Mutating a nanobody against the C-terminal domain of GldM, step by step

Our target is the C-terminal domain-containing region of the gliding motility-associated protein GldM, from Hymenobacter.

Target, numbered from its first residue: MKKLLLPLALLSTEWASAQTACPVPQLKVFHNEQEISATGSPMVPTVTLKLTNDPACATPVSYQIKKAEMALIRGRRPVLPARLIQGSEVDMTSFAKYAQPGDRIYIEVLDMVATTAGSQAKPYQMVPEQNIHLNWVLTK

Starting nanobody, numbered the same way, not by an antibody scheme: EVQLVESGGGLVQAGGSLRLSCAASGSTFSKDTVGWYRQAPGKQRVVVASIDDEGDTIYSNSVKGRFTISRDNAKNTVYLQMNSLKPEDTAVYYCWLARRDLTDYWGQGTQVTVSS

In silico complex, binder last:
């Protein structure tokens, strides 16, 4: 008796049901309401994490970060344990004490909600290969 | 799965010494950053020392000059030599390991008590 083997591709669920029309939002870092340059900015005592719509998004979506992960990286390795961030406001003191020029702050959004106009906020489906992250290179 | 087992804690008089050990299993230890954190009663867990895969170290200011972190990659073990102990060093000491992908692992902790 031959069993019909379904191709593994029918089980591929890399969230082909992407949250429709818009690309993933962009993560940006602010200090005192000014966006800092991730390609080279000095350490600051506090930051605010914000998500902005990709310019290709035709329908505005409001995003709110619920959880993020932040790590201080030197070369190819973390210097300290990664920090779990609740919300979007971050006191940088613990990293600032040990950071050096040339280090980078790796930031990844772990959990967020999205609100489309006229709808309730709902959890955003995170896609591993399109994770929302930023590398902030530290300068003097 | 990575497992971390601390040992070497105990009761010691102020000015004394202890050496903590942490044996790691289930990791490619030589490529990981490893270290020690501590949590005093009623306080948050804070860094004591860390050492990366190239041997570069970080120490908190409160222990610098008194504590020494080291690693033995052949034994998958990280050590904390604690000298000139003070009552303020009393805490549960946790071993910590981070992989390149930023996954963190923690030991169960070992109690260090420094009496005056």
């Amino acid at each position: 008796m031959k069993k019909l083997l379904l191709p593994l591709a029918l089980l591929s669920t890399e969230w082909a049901s992407a949250q429709t029309a818009c690309p993933v939002p962009q993560l940006k870092v602010f200090h005192n309401e000014q966006e800092i340059s991730a390609t080279g900015s000095p350490m600051v005592p506090t930051v605010t994490l914000k998500l902005t719509n990709d310019p290709a998004c035709a329908t505005p979506v409001s995003y709110q970060i619920k959880k993020a992960e932040m790590a201080l990286i030197r070369g190819r390795r973390p210097v300290l344990p990664a920090r779990l961030i609740q919300g979007s406001e971050v006191d940088m003191t613990s990293f600032a004490k040990y950071a050096q020029p040339g280090d980078r702050i790796y930031i990844e959004v772990l959990d967020m909600v999205a609100t489309t106009a006229g709808s309730q906020a709902k959890p955003y489906q995170m896609v591993p290969e399109q994770n929302i992250h930023l590398n902030w290179v530290l300068t003097k | 799965e990575v497992q971390l087992v601390e040992s070497g804690g105990g009761l010691v008089q102020a000015g004394g010494s202890l050496r903590l050990s942490c044996a790691a299993s289930g990791s490619t230890f030589s490529k990981d950053t490893v270290g020690w954190y501590r949590q005093a009663p009623g306080k948050q867990r804070v860094v004591v020392a860390s050492i990366d895969d190239e041997g570069d170290t970080i120490y908190s200011n409160s222990v610098k000059g008194r504590f020494t972190i080291s690693r033995d990659n052949a034994k998958n073990t990280v050590y904390l030599q604690m000298n000139s102990l003070k009552p303020e060093d009393t805490a549960v000491y946790y071993c910590w390991l981070a992989r390149r992908d930023l996954t963190d692992y923690w030991g169960q902790g070992t109690q260090v008590t420094v009496s005056s």

Every structure and every effect on binding described here is the output of a prediction model, not a laboratory result.

Step 1. We begin in CDR2, the second binding loop, with Ser50→Thr, which adds one methyl group. The model cannot place the starting nanobody reliably on the target, so I can't tell you what Ser50 touches. The result: predicted affinity falls, and the starting nanobody remains the working design. The variant isn't reliably placed either, so the contacts offer no reason.

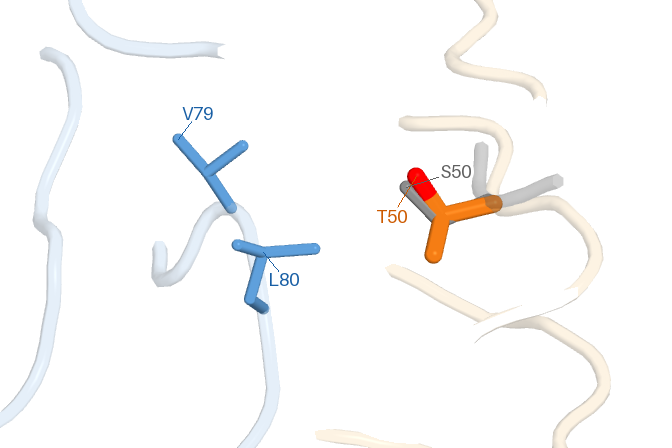
Close-up of Ser50→Thr with the target's Val79 and Leu80; the old side chain is gray, the new one orange and the target blue. These views use one predicted model apiece and draw its polar contacts as dashes; the text goes by what most predictions agree on, which may be fewer bonds.

Step 2. Staying in CDR2, the mutation is Ile58→Phe, a branched aliphatic side chain swapped for an aromatic ring. What Ile58 touches is again unknown. Does the ring help? The modelled interaction gets weaker, and the working design is unchanged. With no dependable placement for Phe58, the cause stays open.

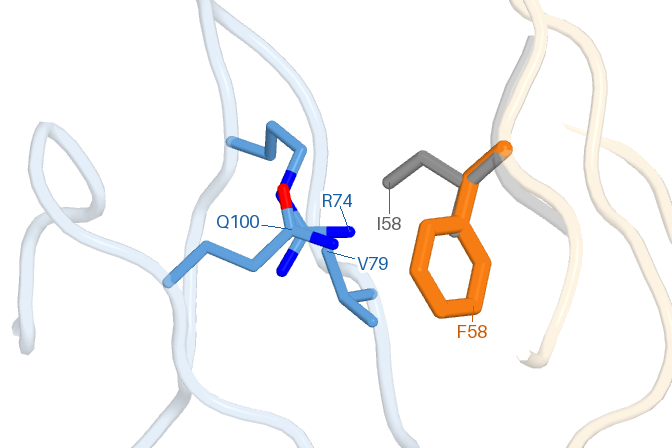
Close-up of Ile58→Phe with the target's Arg74, Val79 and Gln100, the old binder laid onto the new pose.

Step 3. Next comes Asp53→Phe, also in CDR2. An acid gives way to a large, uncharged ring; the acid's own contacts can't be read. Predicted affinity falls here too, so Asp53 stays. Phe53 has no trustworthy contacts, and we can't say whether the lost charge or the added bulk matters more.

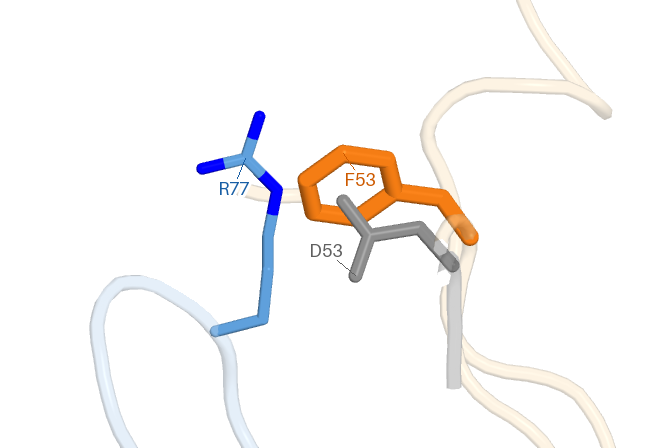
Close-up of Asp53→Phe with the target's Arg77.

Step 4. Back to position 58, now with Ile58→Tyr: a ring again, but one carrying a hydroxyl. The old contacts are as uncertain as before. The model predicts weaker binding, and we keep Ile58. Tyr58 isn't placed with confidence, so the contacts can't explain the drop.

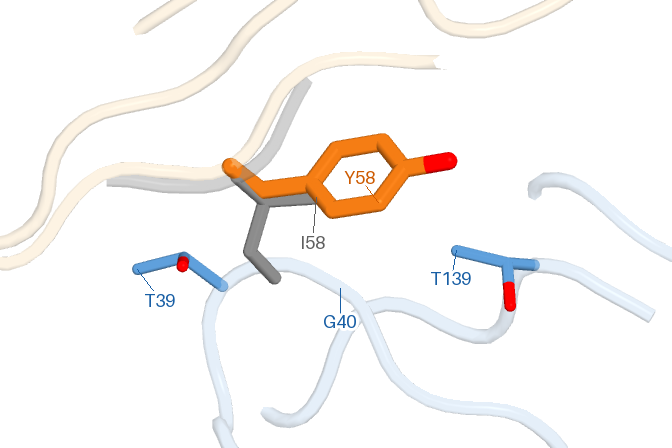
Close-up of Ile58→Tyr with the target's Thr39, Gly40 and Thr139, the old binder laid onto the new pose.

Step 5. We move to CDR3, the third binding loop, for Ala98→Met. A tiny side chain becomes a long, flexible, nonpolar one, and Ala98's surroundings are unknown. Would more greasy surface pay off? Predicted affinity falls, and the working design stands. Once more there is no reliable placement to tell us why.

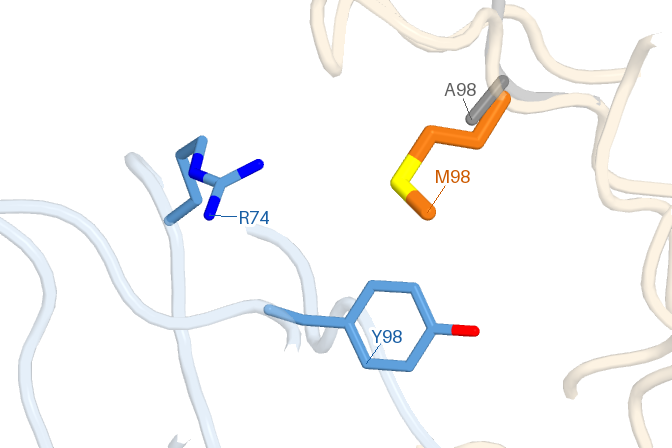
Close-up of Ala98→Met with the target's Arg74 and Tyr98, the old binder laid onto the new pose.

Step 6. Now two mutations together in CDR1, the first binding loop: Lys31→Asp/Thr33→Ser. The first reverses a charge; the second trims a methyl group. Neither old residue has readable contacts. This time predicted affinity rises, and the pair enters the working design. The nanobody now has a confident placement: the backbone of Asp31 hydrogen-bonds to the target's Arg77, and the side chain of Ser33 hydrogen-bonds to the backbone of Pro78. An acid probably suits the neighborhood of Arg77 better than a lysine does, though we can't divide the credit between the two.

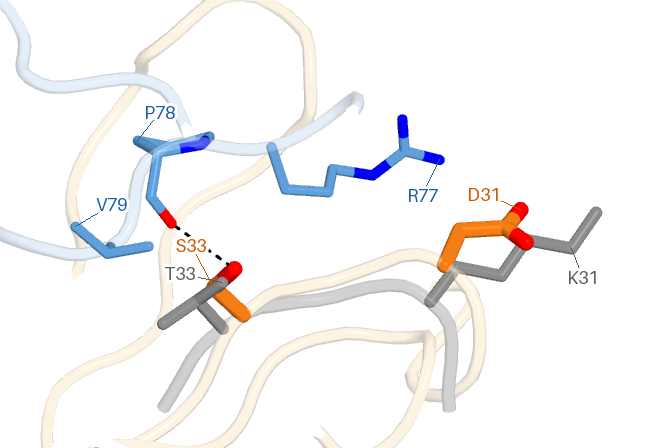
Close-up of Thr33→Ser and Lys31→Asp with the target's Arg77, Pro78 and Val79.

Step 7. In CDR3, the mutation is Asp104→Asn, nearly the same shape without the charge. Asp104 packs against the target's Pro81 and hydrogen-bonds to the backbone of Ala82. The modelled interaction gets stronger, and Asn104 is carried forward. Yet Asn104 makes the same two contacts. The one listed gain is nearby, where the binder's Leu102 now packs against the target's Glu69. Why that should follow from losing a charge, the contacts don't show.

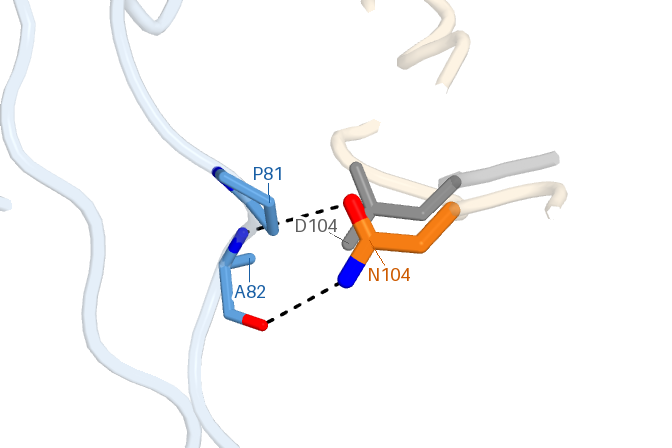
Close-up of Asp104→Asn with the target's Pro81 and Ala82.

Step 8. The pair is Asp53→Glu/Arg100→Asp. With the placement now readable, Asp53 forms salt bridges with the target's Arg76 and Arg77 and packs on Arg77. The binder's Arg100 also packs on Arg77, despite their like charges. Predicted affinity falls, and both old residues stay. Glu53 keeps its bridge to Arg76 but loses the one to Arg77; Asp100 still packs on Arg77, with the like-charge clash gone. The longer acid may simply fit less well, but the two changes can't be separated.

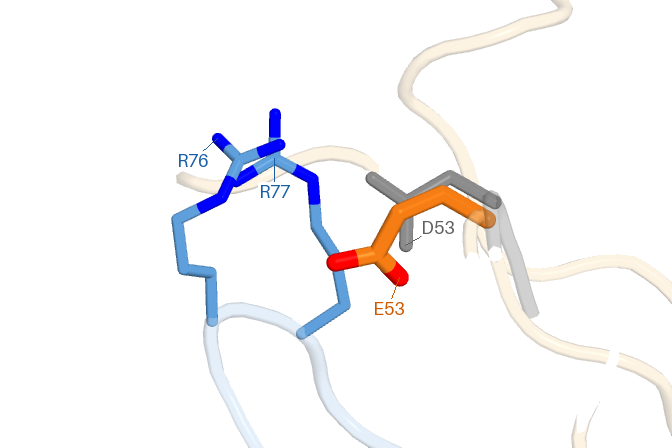
Close-up of Asp53→Glu with the target's Arg76 and Arg77.

Step 9. Here we test Asp31→Lys/Ile58→Tyr. Asp31 has its backbone hydrogen bond to Arg77, while Ile58 packs against the target's Val79 and Tyr98. What would you expect? Predicted affinity falls sharply, and the working design holds. The confident placement disappears, so no new contacts can be listed. Returning a positive charge to a spot near Arg77 is a plausible problem, and Tyr58 already did poorly alone in step 4, but their shares here are unknown.

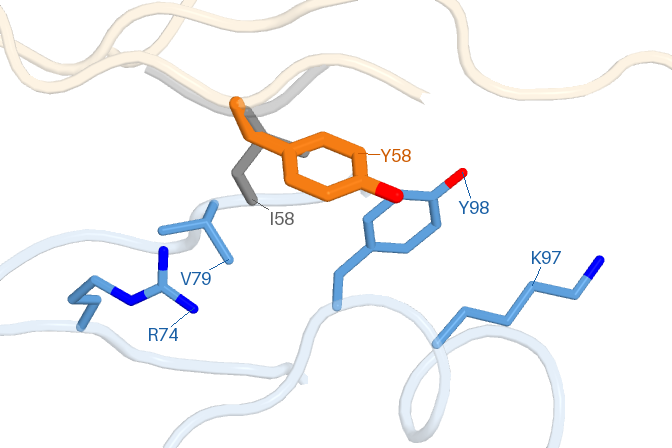
Close-up of Ile58→Tyr with the target's Arg74, Val79, Lys97 and Tyr98, the variant laid onto the earlier design's pose.

Step 10. Two tryptophans go into CDR2: Asp53→Trp/Ile58→Trp. They replace the acid that bridges Arg76 and Arg77 and the isoleucine packed on Val79 and Tyr98. The modelled interaction becomes much weaker, and neither tryptophan is kept. Confident placement is lost again. Trp53 cannot form a salt bridge, and Trp58 is far bulkier than isoleucine; either could be to blame.

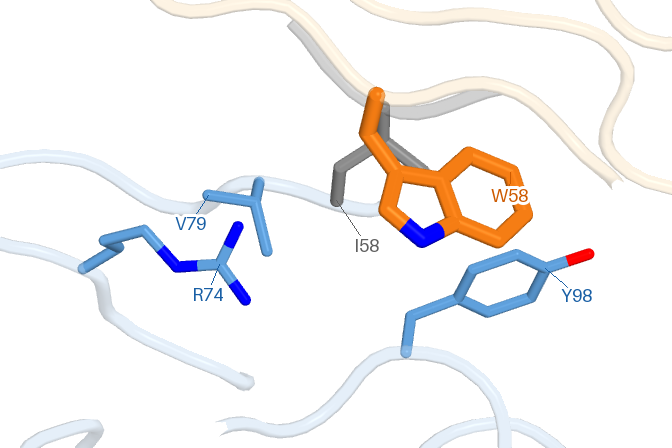
Close-up of Ile58→Trp with the target's Arg74, Val79 and Tyr98, the variant laid onto the earlier design's pose.

Step 11. The next pair removes two acids: Asp52→Thr in CDR2 and Asp101→Met in CDR3. Asp52 only grazes the target's Arg74, and Asp101 has no lasting contact. Predicted affinity rises by a large margin, and both mutations join the working design. Met101 packs against Ile73 and Tyr106, while Thr52 lightly touches Arg77, Pro78 and Val79. Elsewhere, Asp31 gains a salt bridge with Arg76, Asp56 packs on Arg74 and Ala98 on Pro78; Arg100 gives up its packing on Arg77, and Leu102 its packing on Ala71. Nonpolar Met101 finding nonpolar partners is a likely contributor, but the pair was tested only together.

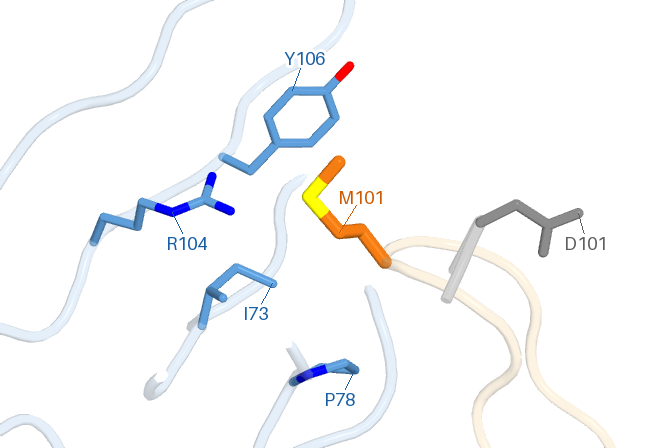
Close-up of Asp101→Met with the target's Ile73, Pro78, Arg104 and Tyr106, the old binder laid onto the new pose.

Step 12. Now Asp31→Ser/Leu102→Pro. Asp31 holds Arg76 by a salt bridge and Arg77 through its backbone; Leu102 packs against the target's Glu69, Ala82, Tyr106 and Glu108. The model predicts far weaker binding, and the working design stays put. Ser31 keeps the backbone bond but, being uncharged, loses the salt bridge. Pro102 keeps only Glu69 and Tyr106. Arg100 also comes back close to Arg77, like charge to like, while Asn104 gains packing on Ala82. Both mutations cost contacts, so the blame can't be assigned.

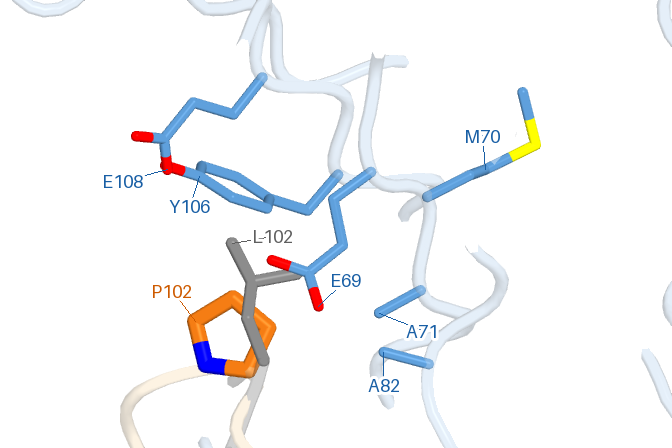
Close-up of Leu102→Pro with the target's Glu69, Met70, Ala71, Ala82, Tyr106 and Glu108.

Step 13. A single mutation in CDR3: Arg100→Gly, which removes the whole side chain. Arg100 makes only light contact with Arg77 and Pro78. Predicted affinity rises, and Gly100 is carried forward. Gly100 still brushes the same two residues, and the binder's Trp96 now packs on Pro78. Taking a positive charge away from Arg77 probably eases some repulsion.

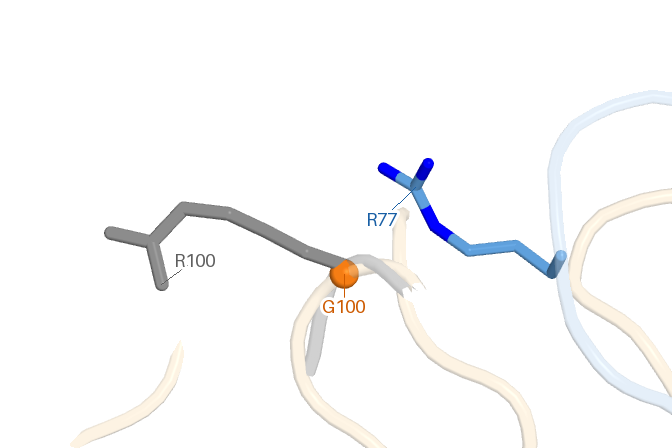
Close-up of Arg100→Gly with the target's Arg77.

Step 14. Leu102→Pro returns, this time alone. Leu102 still packs against Glu69, Ala82, Tyr106 and Glu108. Was proline the trouble in step 12, or was it serine? Alone, proline makes predicted affinity fall sharply, and Leu102 stays. Pro102 packs only on Glu69, and Trp96 loses Pro78. A smaller, stiffer side chain seems unable to cover what leucine covers.

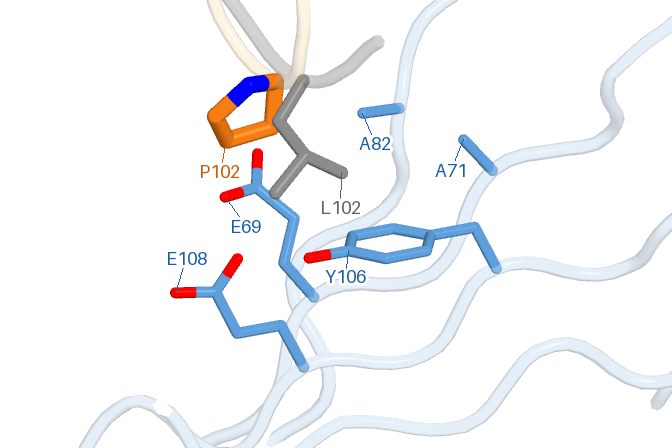
Close-up of Leu102→Pro with the target's Glu69, Ala71, Ala82, Tyr106 and Glu108.

Step 15. The pair is Asp53→Ile/Leu102→Ser. Asp53 has its salt bridge with Arg76 and packs on Arg77; Leu102 has the same four partners as before. The modelled interaction weakens greatly, and neither mutation is kept. Ile53 merely skims the two arginines. Ser102 hydrogen-bonds to Glu69 and packs on it, but loses the other three. Glu54 picks up a salt bridge with Arg76 and Asp31 packs on Arg77, while Trp96 and Ala98 both lose Pro78. One mutation gives up charge and the other nonpolar bulk, a likely double cost.

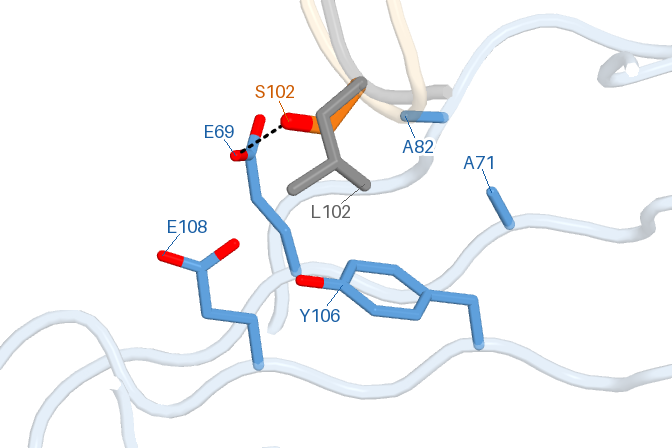
Close-up of Leu102→Ser with the target's Glu69, Ala71, Ala82, Tyr106 and Glu108.

Step 16. Finally in this series, Asp32→Tyr/Asn104→Gln, in CDR1 and CDR3. Asp32 lightly touches Arg77; Asn104 packs on Pro81 and hydrogen-bonds to the backbone of Ala82. Predicted affinity falls steeply, and the working design is unchanged. Tyr32 has no lasting contact, while Gln104 keeps both of asparagine's. Trp96 loses Pro78 and Leu102 loses Ala82. Losing an acid near Arg77 may hurt, but the contacts don't settle which mutation does the damage.

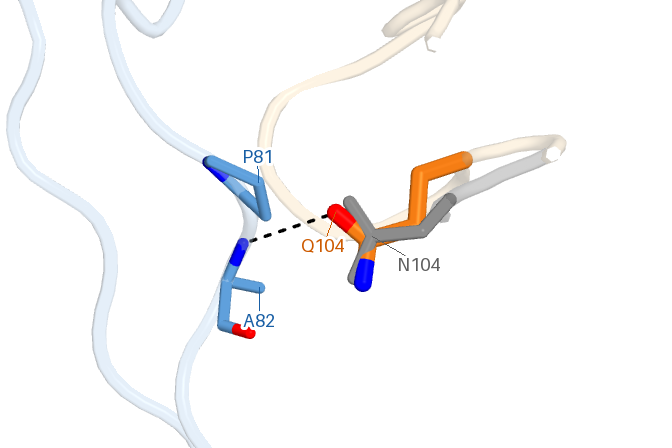
Close-up of Asn104→Gln with the target's Pro81 and Ala82.

So the best design is the one reached at step 13. It carries Asp31, Ser33, Thr52, Gly100, Met101 and Asn104, and its predicted affinity is far above that of the start. Whether it binds in reality is unknown.

Best design: EVQLVESGGGLVQAGGSLRLSCAASGSTFSDDSVGWYRQAPGKQRVVVASITDEGDTIYSNSVKGRFTISRDNAKNTVYLQMNSLKPEDTAVYYCWLARGMLTNYWGQGTQVTVSS

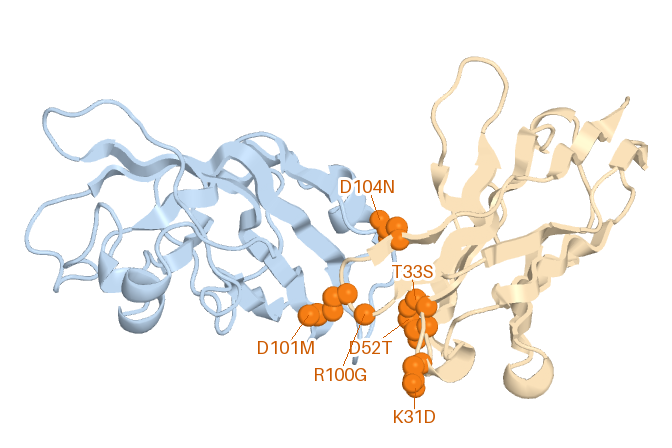
The whole final complex, target pale blue and binder pale orange, with the side chains that differ from the start as orange spheres.

What does this target want from a binder? The predictions favor acids facing the loop arginines, Arg74, Arg76 and Arg77. Asp53 is the clearest case: phenylalanine alone did worse, and glutamate, tryptophan and isoleucine did worse in pairs. Asp31 fits the same pattern, though it was only ever changed alongside another residue. Extra positive charge here looks unwise, and replacing Arg100 with glycine helped by itself.

Beside the arginines, Pro78 through Pro81, together with Tyr98, favor nonpolar packing of the right size. Ile58 fills its place; phenylalanine and tyrosine each did worse there alone, and tryptophan did worse in a pair. Trp96 packs across the whole stretch, and Ala98 is best left small. Small polar side chains suit the backbone here: Ser33 reaches Pro78, Ser50 reaches Val79 and Asn104 reaches Ala82.

On the neighboring strands, Leu102 is the residue to protect: proline alone was costly, and serine was costly in a pair. Met101 adds packing on Ile73 and Tyr106, though its benefit was never separated from that of Thr52. In short, the predictions favor acids by the arginines, fitted nonpolar side chains by the prolines and strands, and caution with bulky rings in CDR2.